Scientist: The target is a bacterial 50S ribosomal protein L7 serine acetyltransferase: MFGMKVNEQITLKILEVHDTEALFNLVNRSRNSLREWLPWVDATEQSSDTRAFIKRGLLQFADGNGFQCGIWYGGTLVGVIGLHEINHMHRKTSLGYYLDKQYEGHGIMTQAVEALIKYCFDEIDLNRIEISVAVNNEKSQAIPERLGFTREGMLRDNELLNGIYSSSYIYSLLKSEFNEG

The starting design is a 93-residue minibinder: MDEKAKELIELLKKVNPKNYDNLGDEDFENKEEILEVMEEDLGFSDEDIEELEEILEEMEDVDMWALRKEMKKAGFPKELFKLVVQLKLLREY

How does it sit?

Colleague: The structures and binding effects here are all computed estimates, not measurements. On the binder's fifth helix, Trp65 lies against target Ile14 and Tyr119, while Arg68 hydrogen-bonds to the backbone of target Phe61. The sixth helix covers target Leu58, Leu59, Phe61 and Ala62. Both chains have an Asp63: the binder's touches target Phe2, and the target's forms a salt bridge with binder Lys82.

Scientist: That is our baseline. The first step gives the binder leucine in place of both Asp63 and Lys82. What is the predicted consequence for binding?

Colleague: A large decline. The variant has no reliable docking position. Leucine cannot keep Lys82's salt bridge, which may matter, but the loop substitution beside target Phe2 could also be responsible.

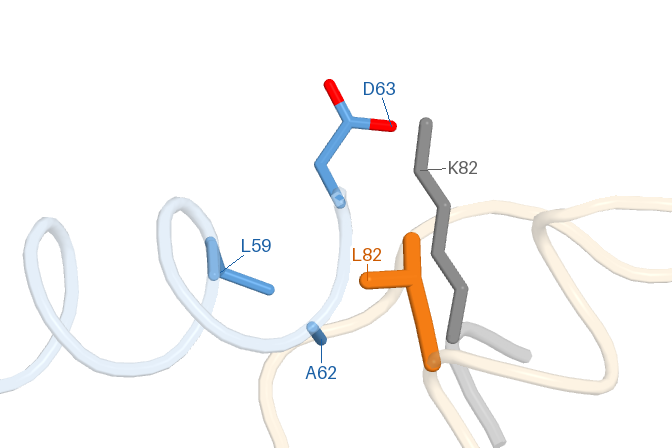
Leucine in place of Lys82, with the old side chain gray, the new one orange, and target Leu59, Ala62 and Asp63 blue. Throughout, dashed lines are the polar contacts of just the one model drawn; the text counts only contacts that most of the models share.

Scientist: With arginine in place of binder Lys13 and glutamate in place of Lys73, is predicted binding stronger or weaker?

Colleague: Neither, about on par, so the baseline stays. Both positions lack lasting target contact before and after, which probably explains why even a charge reversal is tolerated.

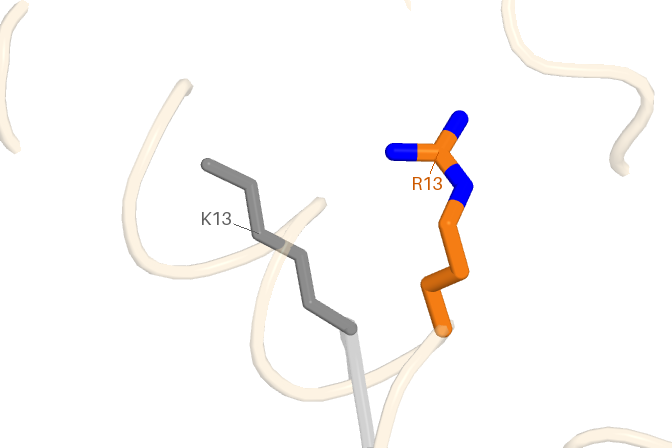
Arginine in place of binder Lys13, with no target residue near enough to draw.

Scientist: Would methionine in place of binder Asp63 and tryptophan in place of Glu92 hurt its grip?

Colleague: Yes, binding is predicted to weaken greatly. Two acidic loop residues, one against target Phe2 and one grazing target Lys55, become hydrophobic. No dependable arrangement emerges, so new contacts cannot explain the loss.

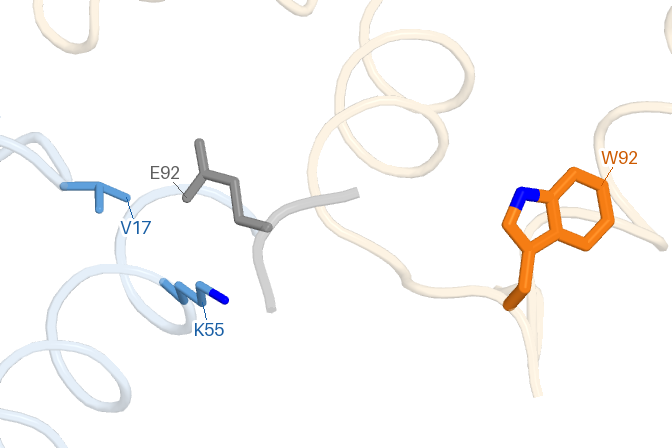
Tryptophan in place of Glu92, overlaid on the earlier pose near target Val17 and Lys55.

Scientist: Might isoleucine in place of binder Asp63 and alanine in place of Leu89 make it bind more poorly?

Colleague: Yes, far poorer binding is expected, and its placement is uncertain. Alanine is probably too short to cover target Leu58 and Leu59 as leucine does, though the aspartate is lost again too.

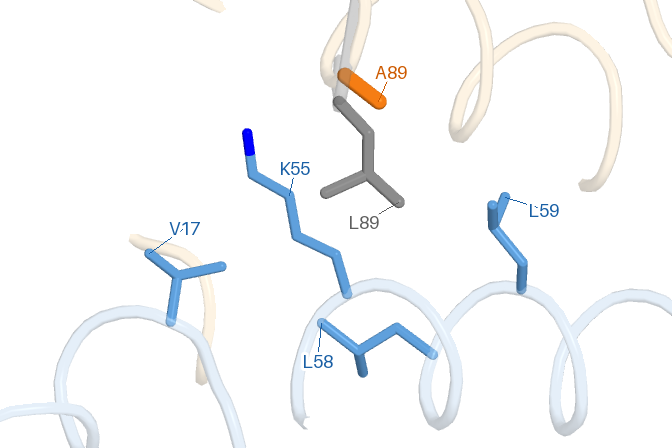
Alanine in place of Leu89, overlaid on the earlier pose near target Leu58 and Leu59.

Scientist: Take tryptophan in place of Asp25, isoleucine in place of binder Asp63 and Lys78, and tyrosine in place of Lys82. Is affinity expected to increase?

Colleague: No, a large decrease is expected, with no settled binding position. Possible repulsion between Asp25 and target Asp63 goes, but so does Lys82's salt bridge. Every steep decline so far makes binder position 63 hydrophobic, which is suggestive, though it never changes alone.

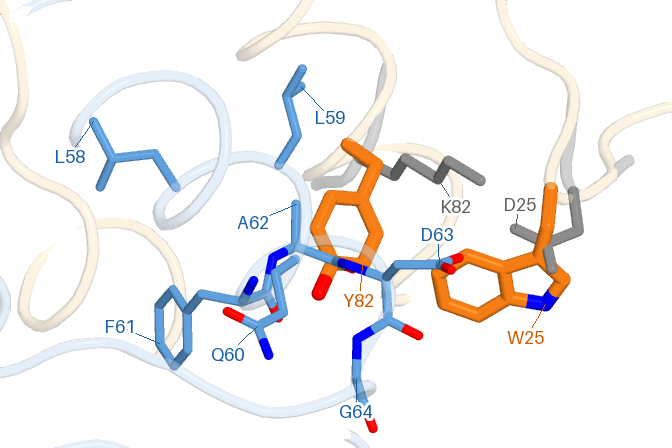
Tyrosine in place of Lys82 and tryptophan in place of Asp25, overlaid on the earlier pose near target Ala62 and Asp63.

Scientist: Next come phenylalanine in place of Trp65, aspartate in place of Glu70, arginine in place of Lys88 and glutamine in place of Glu92. Does this variant retain less affinity?

Colleague: No, it is predicted to hold much more, and it becomes the baseline. Phe65 keeps target Ile14 and Tyr119 and adds target Met4, Phe61, Phe67 and Cys69, suggesting that the smaller ring fits this hydrophobic pocket better. Arg88 gains a salt bridge to target Glu16, and Gln92 hydrogen-bonds to the backbone of target Val17. Binder Asp61 also bonds to the backbone of target Phe2, while Asp70 has no steady partner. No single substitution can take the credit.

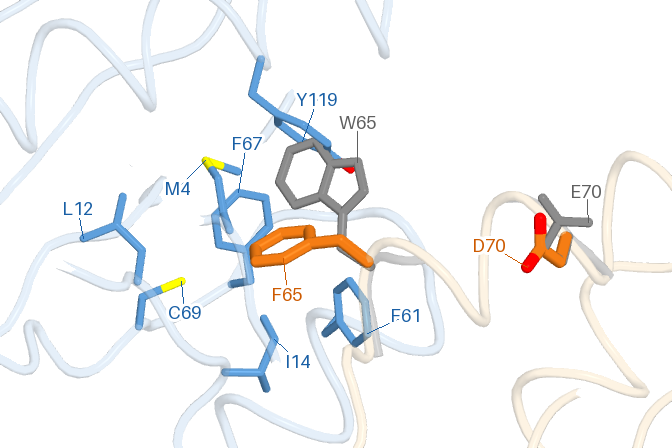
Phenylalanine in place of Trp65 and aspartate in place of Glu70, with the old binder overlaid on the new pose near target Ile14, Phe67 and Tyr119.

Scientist: Sum up the predicted effect of aspartate in place of Glu60, threonine in place of Asp61, leucine in place of Met64 and tryptophan in place of Phe81.

Colleague: A steep decline, without a trustworthy docked structure. Threonine cannot keep Asp61's salt bridge to target Lys13. Met64 and Phe81 both rest against target Phe61, so reshaping them may also disturb packing.

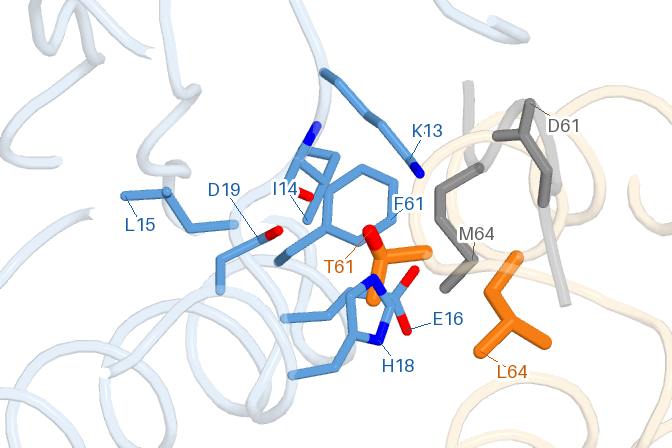
Threonine in place of Asp61 and leucine in place of Met64, overlaid on the earlier pose near target Lys13, Ile14 and Phe61.

Scientist: Is the binder stronger or weaker with asparagine in place of Asp25 and isoleucine in place of Gln86?

Colleague: Much weaker, by prediction. Asparagine removes a like charge near target Asp63, and isoleucine still touches target Leu59, so local contacts don't explain it. Elsewhere, Asp61 loses its bonds to target Phe2 and Lys13, which may contribute.

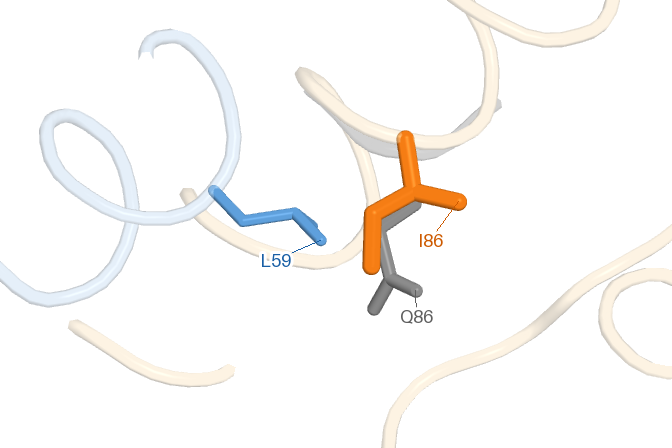
Isoleucine in place of Gln86, beside target Leu59.

Scientist: Would asparagine in place of Asp61, serine in place of Val62, phenylalanine in place of Leu89 and tryptophan in place of Tyr93 loosen the grip?

Colleague: Yes, modelled binding weakens. Asn61 touches target Lys13 but loses the salt bridge and the hydrogen bond to target Phe2. New packing apparently fails to compensate: Ser62 meets target Phe2, Phe89 target Leu58, and Trp93 target Val17 and Lys55.

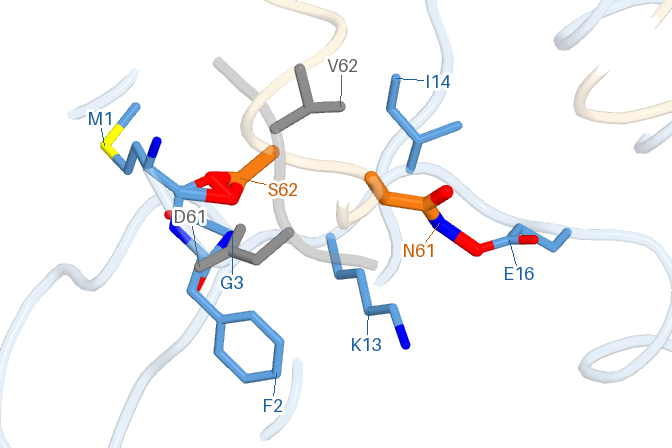
Asparagine in place of Asp61 and serine in place of Val62, with the old binder overlaid on the new pose near target Phe2 and Lys13.

Scientist: Might tyrosine in place of Met64 and lysine in place of Arg88 give poorer binding?

Colleague: Yes, poorer binding is expected. Tyrosine trades target Ile14 for target Glu16 and Leu58, while Asp61 lets go of target Phe2. Lysine keeps the charge but loses the bridge to target Glu16, perhaps lacking arginine's reach.

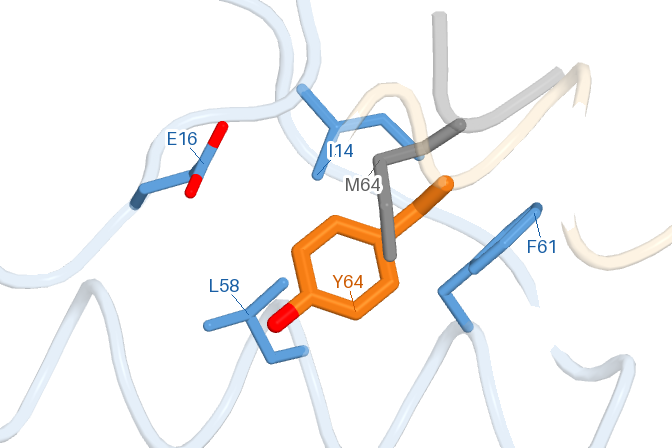
Tyrosine in place of Met64, among target Ile14, Glu16, Leu58 and Phe61.

Scientist: Should histidine in place of Leu90 and glutamate in place of Tyr93 increase affinity?

Colleague: Yes, an increase is expected, and both join the baseline. Where tyrosine only brushes target Arg51 and Lys55, glutamate forms a salt bridge with that lysine. This is a plausible cause, though His90, which has no steady target contact, could contribute indirectly.

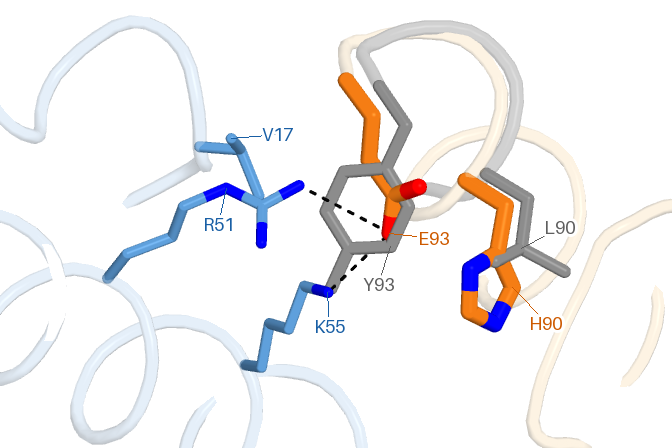
Glutamate in place of Tyr93 and histidine in place of Leu90, with target Val17, Arg51 and Lys55.

Scientist: With tyrosine in place of Phe65 and glutamate in place of Gln86, does it retain less affinity?

Colleague: Yes, far less is predicted. Of the pocket residues, Tyr65 keeps only target Phe61, possibly because its hydroxyl is costly to bury. Glu86 still touches target Leu59, but its new charge could also matter.

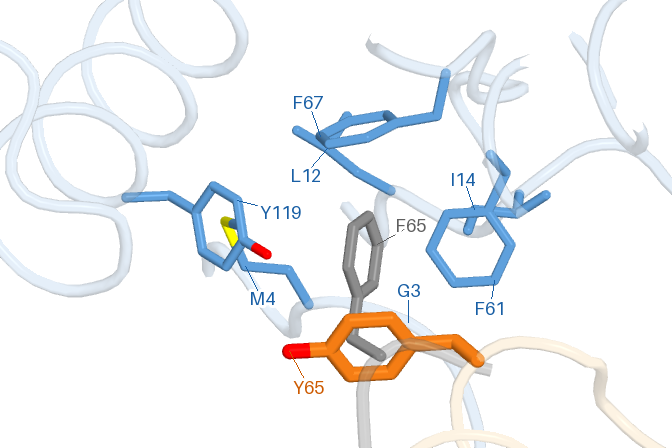
Tyrosine in place of Phe65, near target Ile14, Phe61, Phe67 and Tyr119.

Scientist: What is predicted for valine in place of Ile34 and isoleucine in place of Leu89?

Colleague: Improvement. Both carry forward. Position 34 stays off the interface, and Ile89 meets target Lys55, Leu58 and Leu59 just as leucine does. Asp25 no longer sits near target Asp63, but Gln92 loses its hydrogen bond, so the contacts offer no clear explanation.

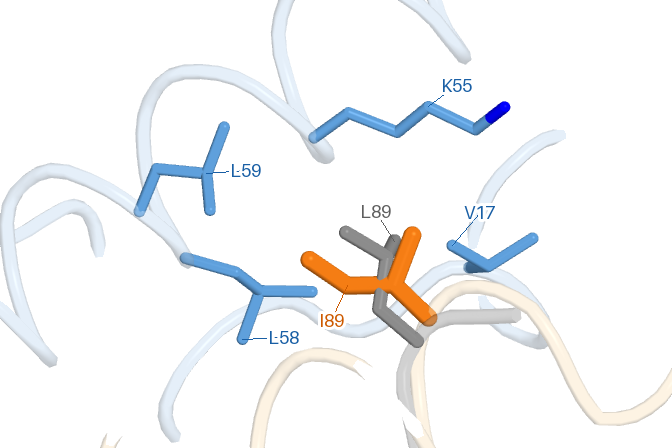
Isoleucine in place of Leu89, beside target Lys55, Leu58 and Leu59.

Scientist: Consider phenylalanine in place of Met38, glutamate in place of Asp41, alanine in place of Glu60 and leucine in place of Met64. Stronger or weaker?

Colleague: Weaker than the baseline, the prediction says. Leu64 keeps target Glu16 and Phe61 but misses target Ile14, perhaps because its shape differs from methionine's. The other new residues make no lasting target contact, though they could affect the fold.

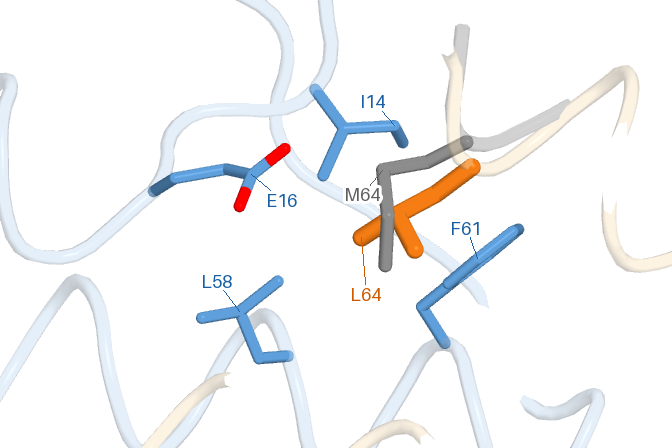
Leucine in place of Met64, near target Ile14, Glu16 and Phe61.

Scientist: Would leucine in place of Phe65 and alanine in place of Phe81 hurt binding?

Colleague: Yes, it is expected to weaken greatly. Leu65 stays in the pocket but misses target Met4 and Cys69, while Ala81 gives up target Phe61 and Ala62. Both smaller side chains probably leave hydrophobic surface uncovered.

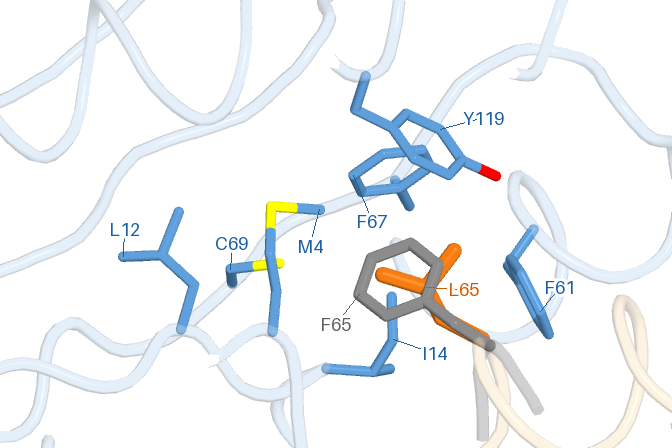
Leucine in place of Phe65, among target Met4, Ile14, Phe67 and Cys69.

Scientist: Might the step with tryptophan in place of Val62 and isoleucine in place of Met64 give poorer binding?

Colleague: Yes, poorer binding is expected. In the loop, Trp62 gains a backbone hydrogen bond with target Met1, but Ile64 loses target Glu16, and Phe65 loses target Met4 and Cys69. Changing its neighbours may partly unseat that ring.

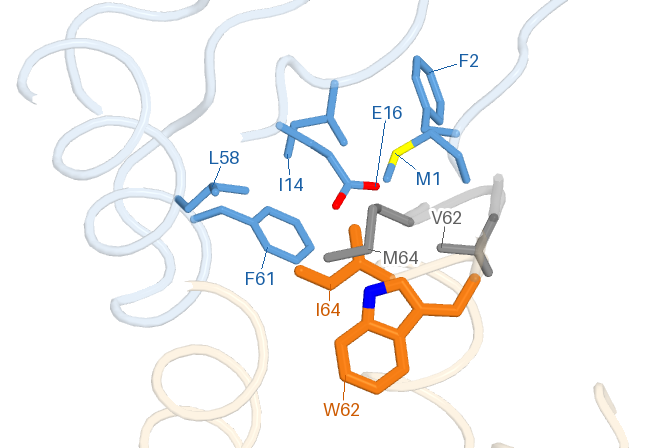
Isoleucine in place of Met64 and tryptophan in place of Val62, near target Met1, Ile14 and Glu16.

Scientist: Should affinity rise with serine in place of Glu60, arginine in place of Met64, phenylalanine in place of Arg68 and glutamate in place of Val85?

Colleague: No, a large decrease is expected. Arg64 gains a salt bridge to target Glu16, but Phe68 cannot supply arginine's hydrogen bond to target Phe61. Glu85 loses target Leu58 and brings charge to a hydrophobic patch. Those costs plausibly outweigh the gain.

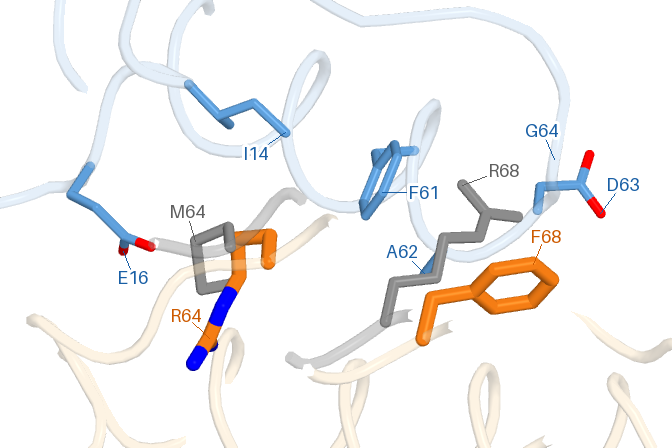
Arginine in place of Met64 and phenylalanine in place of Arg68, near target Ile14, Glu16 and Phe61.

Scientist: Which design is best overall?

Colleague: The one carrying Val34, Phe65, Asp70, Arg88, Ile89, His90, Gln92 and Glu93. It has a confidently modelled interface and is predicted to bind far better than the start: MDEKAKELIELLKKVNPKNYDNLGDEDFENKEEVLEVMEEDLGFSDEDIEELEEILEEMEDVDMFALRKDMKKAGFPKELFKLVVQLRIHRQE

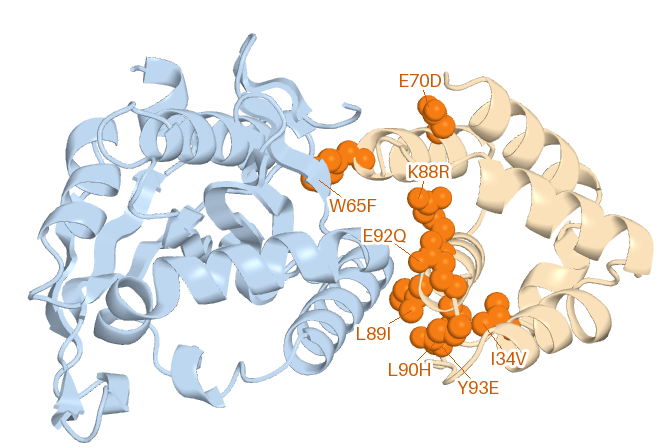
The final complex, with the target pale blue, the binder pale orange and side chains that differ from the start as orange spheres.

Scientist: What does this target want from a binder?

Colleague: The predictions favor a hydrophobic centre: phenylalanine at 65 in the pocket around target Ile14, Phe67 and Tyr119, flexible methionine at 64, and Phe81, Val85 and Ile89 along the target helix. Around it they favor complementary charges, pairing Asp61 with target Lys13, Lys69 with target Glu123, Lys82 with target Asp63, Arg88 with target Glu16 and Glu93 with target Lys55, plus Arg68's hydrogen bond to the target backbone.

They disfavor hydrophobic residues at binder 63, neutral ones at 61, replacing Met64 or Gln86, and shrinking the central side chains or making them polar. Since substitutions always come in groups here, each preference remains an inference.